The starting design was an 87-residue minibinder with three helices, modeled against a PilZ domain-containing protein from Reinekea. No binder described here was made or assayed, and all structures and binding effects are computed predictions.

Target sequence: MTATRAPRFGQLEIPLTLIADDNSQILCSCRNISSTGAFLSVVDSEPALYVGMSLQTKMLKKGQLTNVRLIVERIQTDGFGVRFV

Starting design: NSILLKEVQQMVEDLQIEFFTKIMEIIESGEDNLDPIIEMFEKLAKEGDKRIKELEKEGDPSAVRRIKRKFNRFKKRLRQLKEIAAQ

A model of the two together, with the target as the first chain:
Amino acid sequence: MTATRAPRFGQLEIPLTLIADDNSQILCSCRNISSTGAFLSVVDSEPALYVGMSLQTKMLKKGQLTNVRLIVERIQTDGFGVRFV
Amino acid sequence: NSILLKEVQQMVEDLQIEFFTKIMEIIESGEDNLDPIIEMFEKLAKEGDKRIKELEKEGDPSAVRRIKRKFNRFKKRLRQLKEIAAQ
């Protein structure tokens, strides 16, 4: 059992822009976020997702814009689960 | 004015990046006190309101509507964070 220490954020939806390898953008809403992963819903598009797909998003580390890599681990009708790499 | 439009678009993207960043930092650190990040985002949201009002005076209406939609979604998530902090 993994303790993510994030249950108080379970109802918080975080807007997130993903960048695919072809530089296309996928607008998502992130839920169930943890230190190791999240569940994402796509907003306003129908991207061709597949398990094992590599995606990126941006965050700030020490004030610098850094790419964070995500791997799609499962796909469901209402969204998809990712692992942060 | 396409320059102002791009600046406001970048501002909204930066807000989303910062929001994700700060939430991840709290999750990883276990920090309980959300007041500093809420205060920061409230100030940025007020600046965002002013910038969008400037854009409305001269921007393409459909582009302005799209930016406002993204910005309002962000403000909704900030309200959710404030509700979490009040518990």

Binder helix 1 supplied most of the interface. Its I17, F20, T21 and M24 lay on a largely hydrophobic surface that included target I14, L16, I33, M59, L60 and F84, while its F19, I23, I26 and I27 met target F9, L12 or both. The loop after this helix hydrogen-bonded through its backbone to target R8, beside L34 of binder helix 2. From helix 3, R77 formed a salt bridge with target E13, and L81 and I84 rested on target L12. Each mutant was compared with the parent sequence, meaning the best design up to that point.

Mutant Q16E was predicted to bind about as well as the parent sequence. The glutamate, on helix 1, still packed against target P15 and added a hydrogen bond to target T17. An exposed hydrogen bond competes with water, which may be why it brought no clear gain. The mutation was not kept.

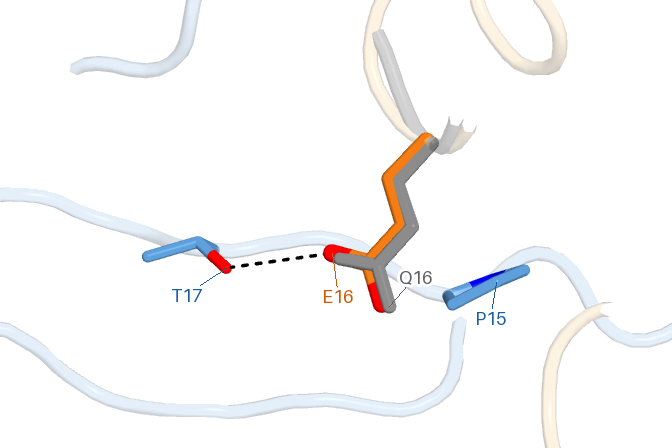
Q16E beside target P15 and T17, with the old side chain in gray, the new one in orange and target residues in blue. In every panel, a dashed line is a polar contact in that particular model; the description keeps to bonds found in a majority of the models.

When E18Q was modeled, the stability of the complex was essentially unaffected. This helix 1 position only grazed target L60 as either residue, so removing its charge probably mattered little. The parent sequence stayed.

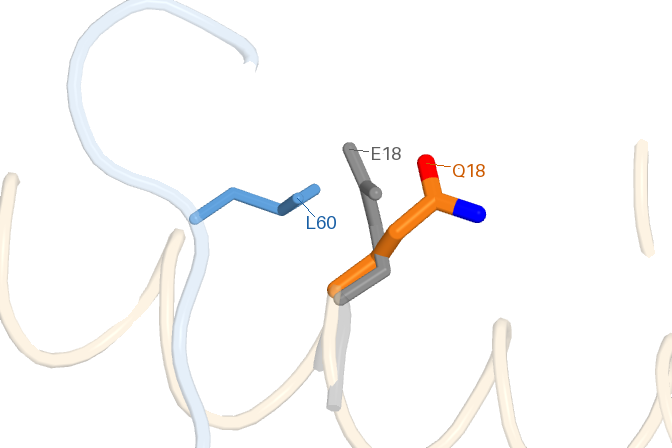
E18Q and target L60.

Edited by Q16E+K70R, the binder was expected to hold the target more strongly. Binder E16 packed on target P15, as glutamine had. On helix 3, K70 had made no lasting contact, whereas R70 hydrogen-bonded to target T17, plausibly helped by arginine's long reach and broad donor group. Since Q16E alone had been neutral, the gain probably involved R70, either by itself or together with E16. This mutant became the parent sequence.

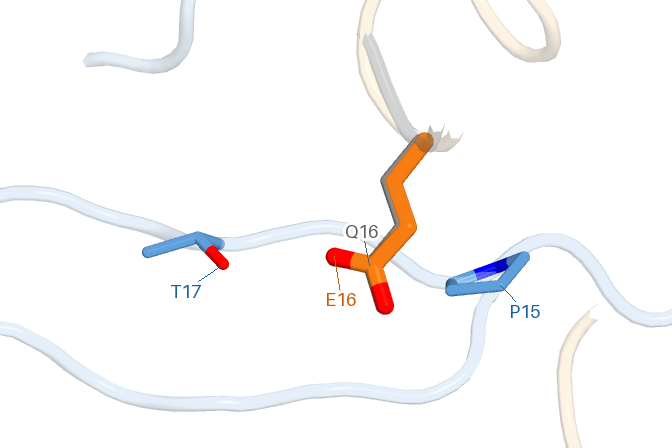
Q16E, from Q16E+K70R, with target P15 and T17.

With I27N, predicted binding came out weaker than for the parent sequence. Near the end of helix 1, isoleucine had packed against target F9, I33, S34 and S35. Asparagine kept only F9, and binder M24 also lost touch with target S35. Although binder L81 picked up target F9, a polar amide seemed a poor replacement for the branched hydrocarbon in this niche. The mutation was dropped.

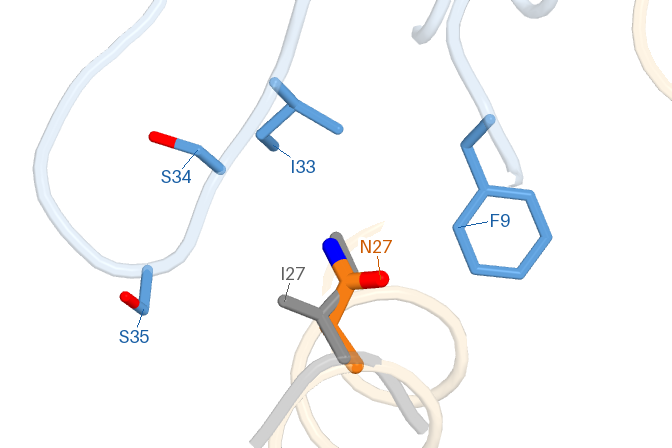
I27N among target F9, I33, S34 and S35.

Mutant E18K was likely on par with the parent sequence in modeled binding, and was not kept. Lysine brushed target L60 just as glutamate had. Negative, neutral and positive side chains had now fared alike, suggesting that the target was indifferent to charge here.

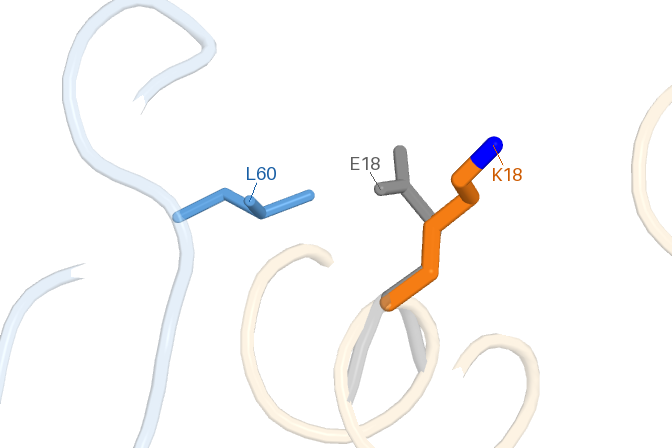
E18K and target L60.

When E28T+R77N was modeled, the complex was about as stable as before. Binder position 28 stayed in marginal contact with target S35. On helix 3, N77 gave up arginine's salt bridge with target E13 and its packing on E13 and P15, and hydrogen-bonded to the E13 backbone instead. Binder R70, R73 and Q80 lost polar links to target T17, D44 and E13, respectively, while binder R73 and L81 gained packing on target P15 and F9. Gains and losses may have balanced, and neither mutation was carried forward.

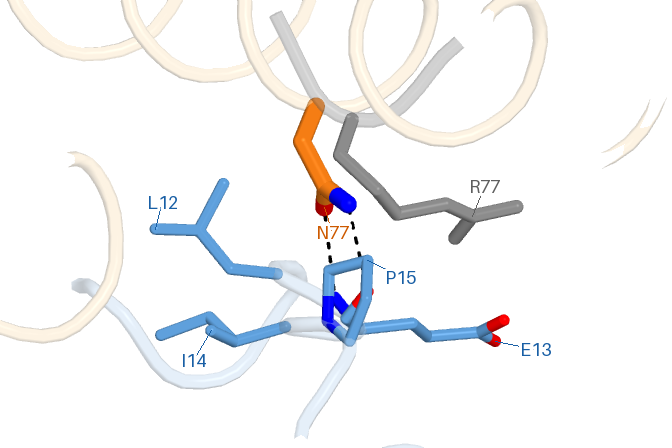
R77N, from E28T+R77N, with target L12, E13, I14 and P15.

Edited by R77A, the binder was predicted to bind more strongly. Alanine lost the salt bridge with target E13 and only skimmed target L12, E13 and P15, but its neighbors adjusted. Binder K76 took over the salt bridge, Q80 packed on target L12 and E16 hydrogen-bonded to target T17, although binder I84 left L12. A small, helix-favoring residue may have let helix 3 settle against the target in a way that arginine and asparagine had not. R77A joined Q16E+K70R in the parent sequence.

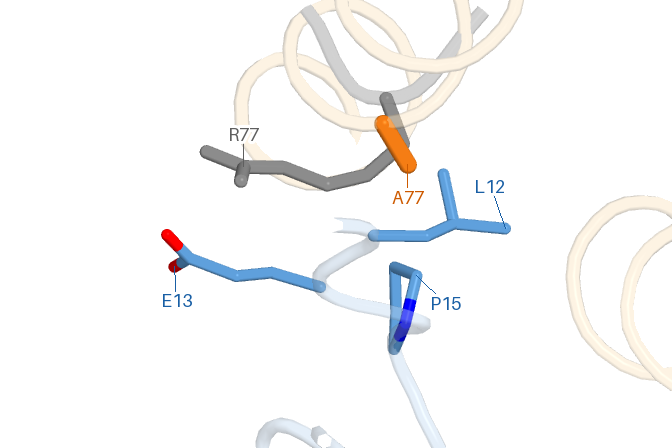
R77A with target L12, E13 and P15.

With I26K, computed binding came out about equal to that of the parent sequence. Lysine still packed on target F9 from helix 1, presumably using the hydrocarbon part of its side chain. Binder E31 lost its backbone hydrogen bond to target R8, while binder I84 gained packing there. The mutation was not adopted.

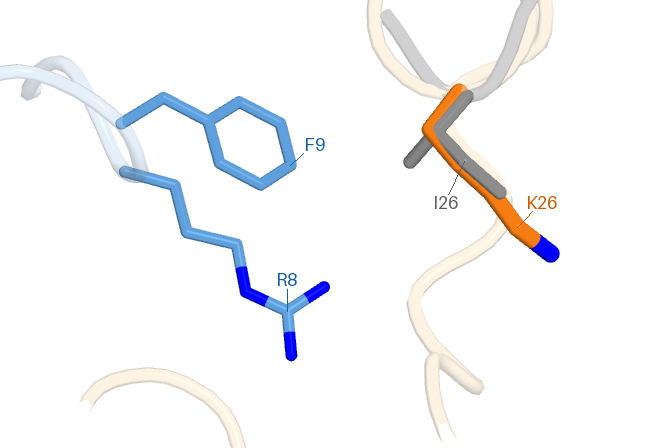
I26K beside target R8 and F9.

Mutant F20Y was predicted to match the parent sequence in binding. In the middle of the hydrophobic face of helix 1, phenylalanine had touched target I14, L16, T57, M59 and F84. Tyrosine exchanged F84 for I33, and binder M24 lost target M59. The site seemed to accommodate the hydroxyl without rewarding it, and F20 stayed.

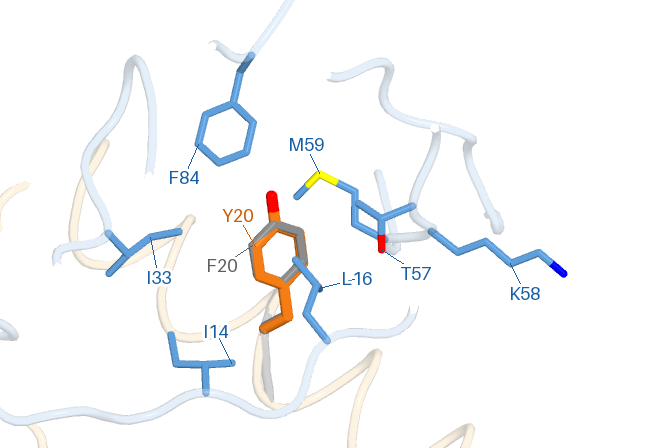
F20Y among target I14, L16, I33, T57, M59 and F84.

When K43G was modeled, the complex was neither clearly stabilized nor destabilized. Neither residue made a steady target contact from this helix 2 position. Glycine generally weakens helices, but no such cost was evident in the binding prediction. The parent sequence was unchanged.

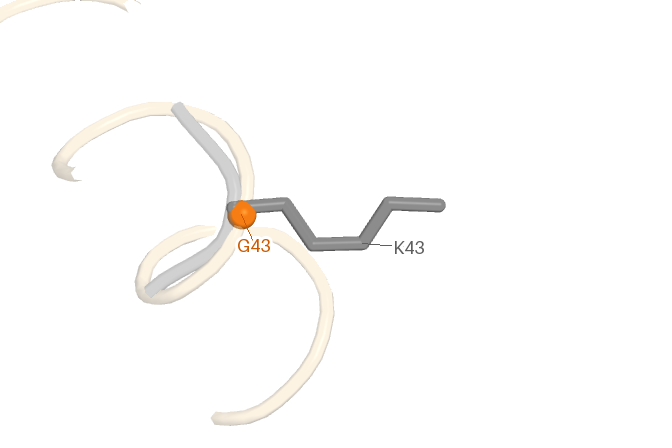
K43G, with no target residue close enough to draw.

Edited by Q80P, the binder was expected to bind less strongly. From helix 3, glutamine had packed on target L12 and E13 and hydrogen-bonded to both the backbone and side chain of E13. Proline made only glancing contact with target Q11 and L12. The salt bridge from binder K76 and the packing of binder F19 on L12 also disappeared, though binder I84 reached target R8. Proline cannot donate hydrogen bonds and tends to bend helices, and either property could have contributed. The mutation was discarded.

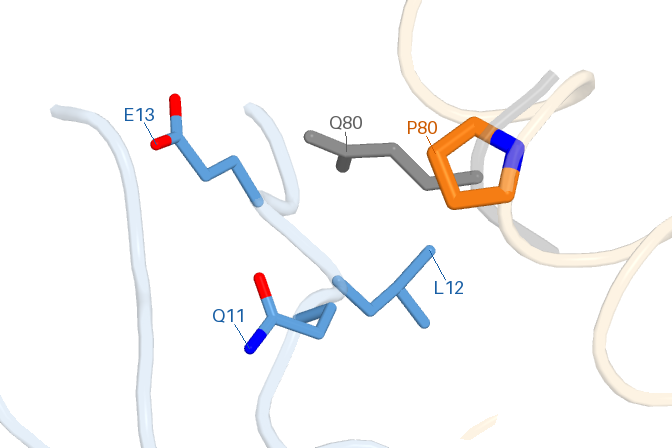
Q80P with target Q11, L12 and E13.

With F19I, predicted binding came out level with the parent sequence. The smaller helix 1 side chain kept target I14 but lost L12, while binder I23 gained target I33. Binder K76 and Q80 also lost some of their hold on target E13. The contacts did not explain why these losses cost so little. F19 was retained.

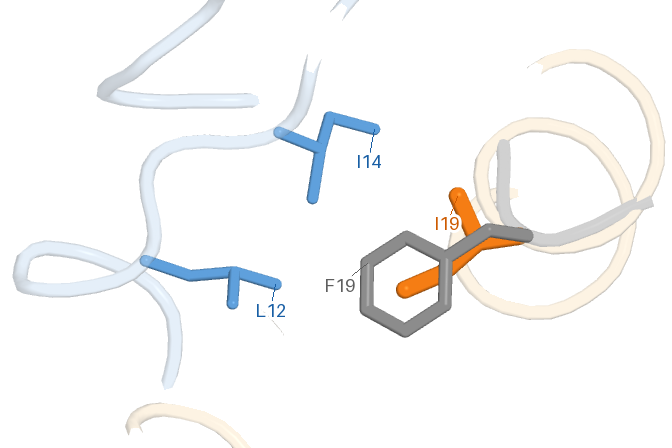
F19I beside target L12 and I14.

Mutant F20I was likely comparable to the parent sequence in modeled binding. Isoleucine kept target I14, L16 and M59, gained I33 and lost T57 and F84, while binder T21 lost its packing on target M59. Taken with F20Y, this suggested that covering the hydrophobic patch mattered more than having an aromatic ring. The mutation was not kept.

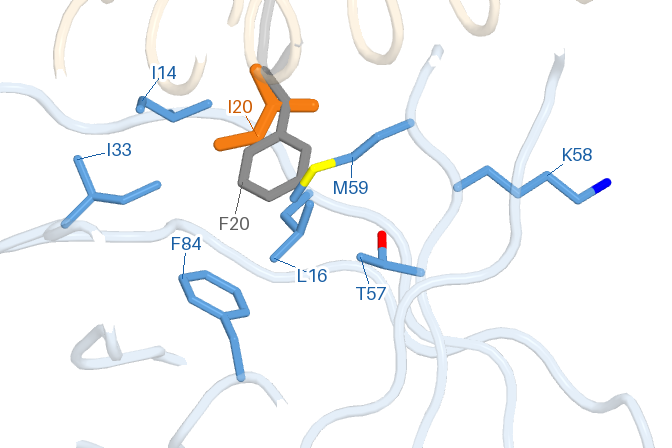
F20I among target I14, L16, I33, T57, M59 and F84.

When I27E+R70L was modeled, the complex was destabilized. Binder E27 kept target F9 and S34 but lost I33 and S35. Binder L70 could not form arginine's hydrogen bond to target T17 and only grazed target L27, on which R70 had packed. Binder R73 shifted from target V43 toward P15 and the C28 backbone, and binder Q80 lost a hydrogen bond to target E13. The result agreed with I27N in disfavoring a polar residue at binder position 27, but the two mutations' effects could not be separated. Both were dropped.

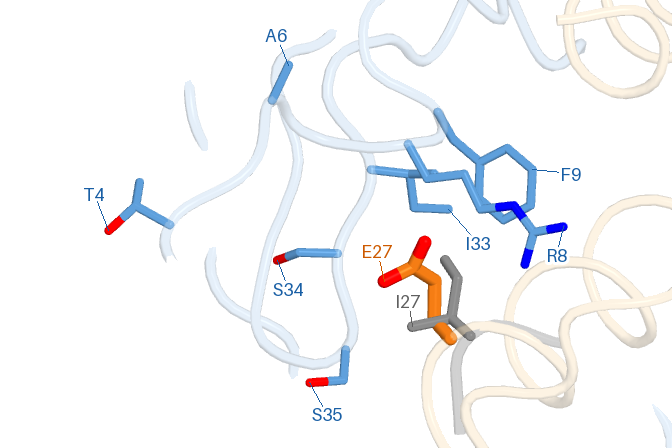
I27E, from I27E+R70L, with target F9, I33, S34 and S35 among the residues drawn.

Edited by I37T, the binder was predicted to bind about as strongly as before. This helix 2 position had no persistent target contact as either residue, so the added polarity probably went unfelt at the interface. The parent sequence stayed.

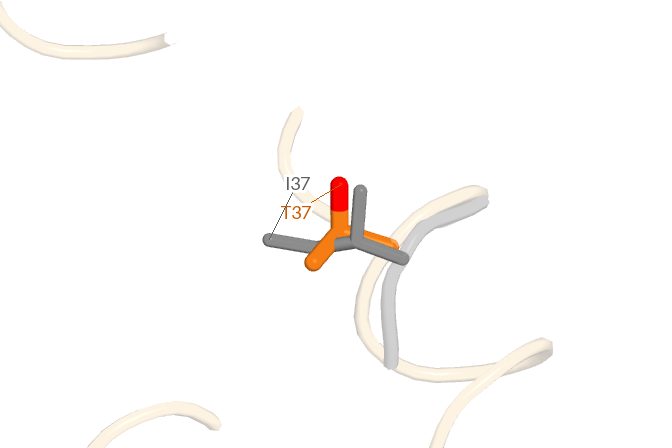
I37T, with no target residue near enough to show.

With I26L, computed binding came out much the same as for the parent sequence. Leucine packed on target F9, as isoleucine and lysine had, suggesting that this contact needed some hydrocarbon but no particular shape. I26 was retained.

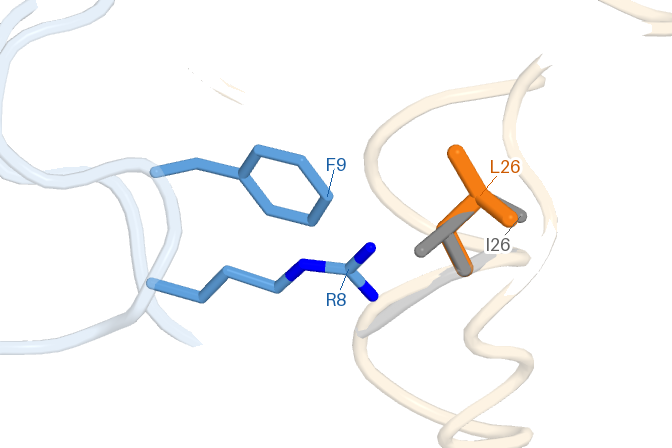
I26L beside target R8 and F9.

Mutant E28D+K53A was predicted to be on par with the parent sequence. Binder D28 just brushed target S35, where glutamate had no steady contact, and position 53 on helix 2 made none before or after. Both sites appeared peripheral, and neither mutation was kept.

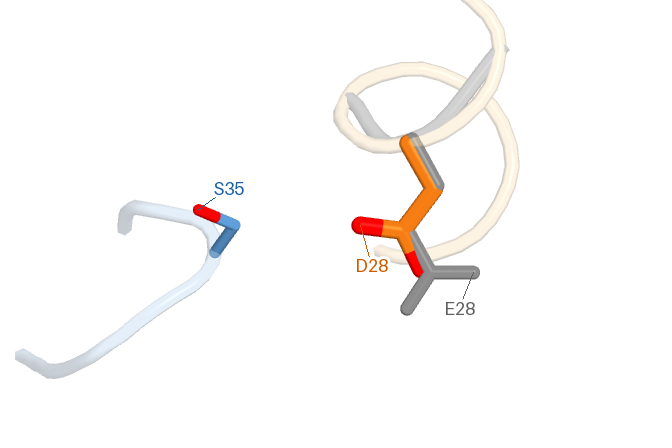
E28D, from E28D+K53A, and target S35.

When F74I was modeled, the stability of the complex hardly changed. Both residues sat on helix 3 at the fringe of target P15, so the ring had probably contributed little there. Binder R73 gained packing on P15 without a clear benefit, and the mutation was not adopted.

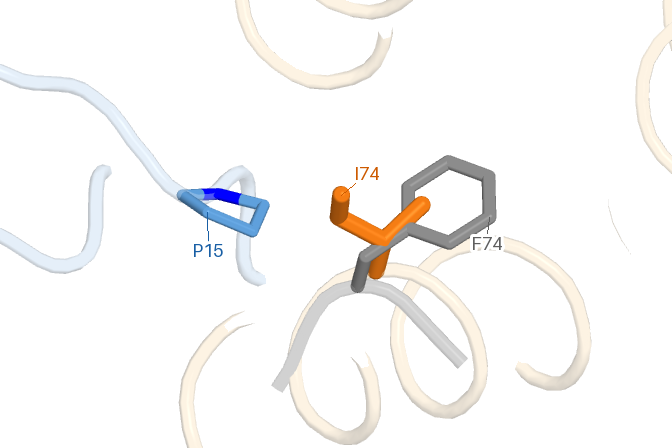
F74I and target P15.

The best design overall was Q16E+K70R+R77A. Its predicted binding was far better than that of the starting design, and its interface was modeled with confidence.

Final design: NSILLKEVQQMVEDLEIEFFTKIMEIIESGEDNLDPIIEMFEKLAKEGDKRIKELEKEGDPSAVRRIKRRFNRFKKALRQLKEIAAQ

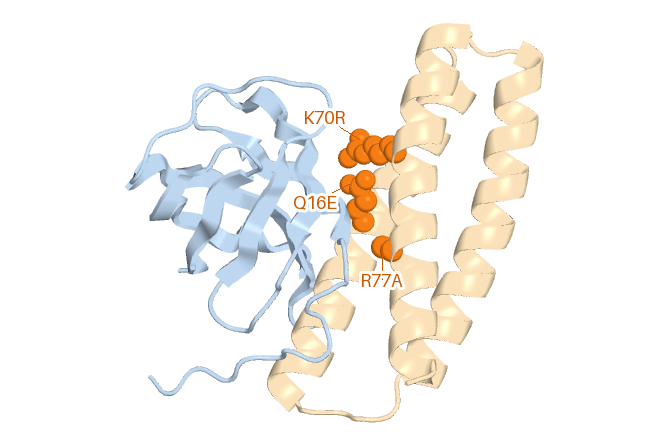
The final complex, with the target in pale blue, the binder in pale orange and the side chains that differ from the start as orange spheres.

Taken together, the predictions favored a largely hydrophobic helix 1 face, with binder I17, F19, F20, T21, I23, M24 and I27 covering the surface around target F9, L12, I14, L16, I33, M59 and F84. Positions 19 and 20 accepted isoleucine, 20 also accepted tyrosine, and 26 took leucine or lysine. Position 27 did best as isoleucine, reaching target I33 to S35. Binder I17, T21, I23 and M24 were never varied, nor were E31, D32 and L34 at target R8 or L81 and I84 at target F9, so their roles rested on contacts alone.

Along the polar edge, the predictions favored binder E16 and R70 together near target T17, a small alanine at 77, and a hydrogen-bonding glutamine at 80, which engaged target E13 alongside binder K76. Binder R73 paired with target D44. The changes to avoid were a polar residue at 27, at least asparagine and probably glutamate, and proline at 80, while substitutions at 18, 28, 37, 43, 53 and 74 offered no evident gain. An added hydrogen bond was not always rewarded, and giving up arginine 77 improved predicted binding when alanine took its place and a neighbor supplied the salt bridge.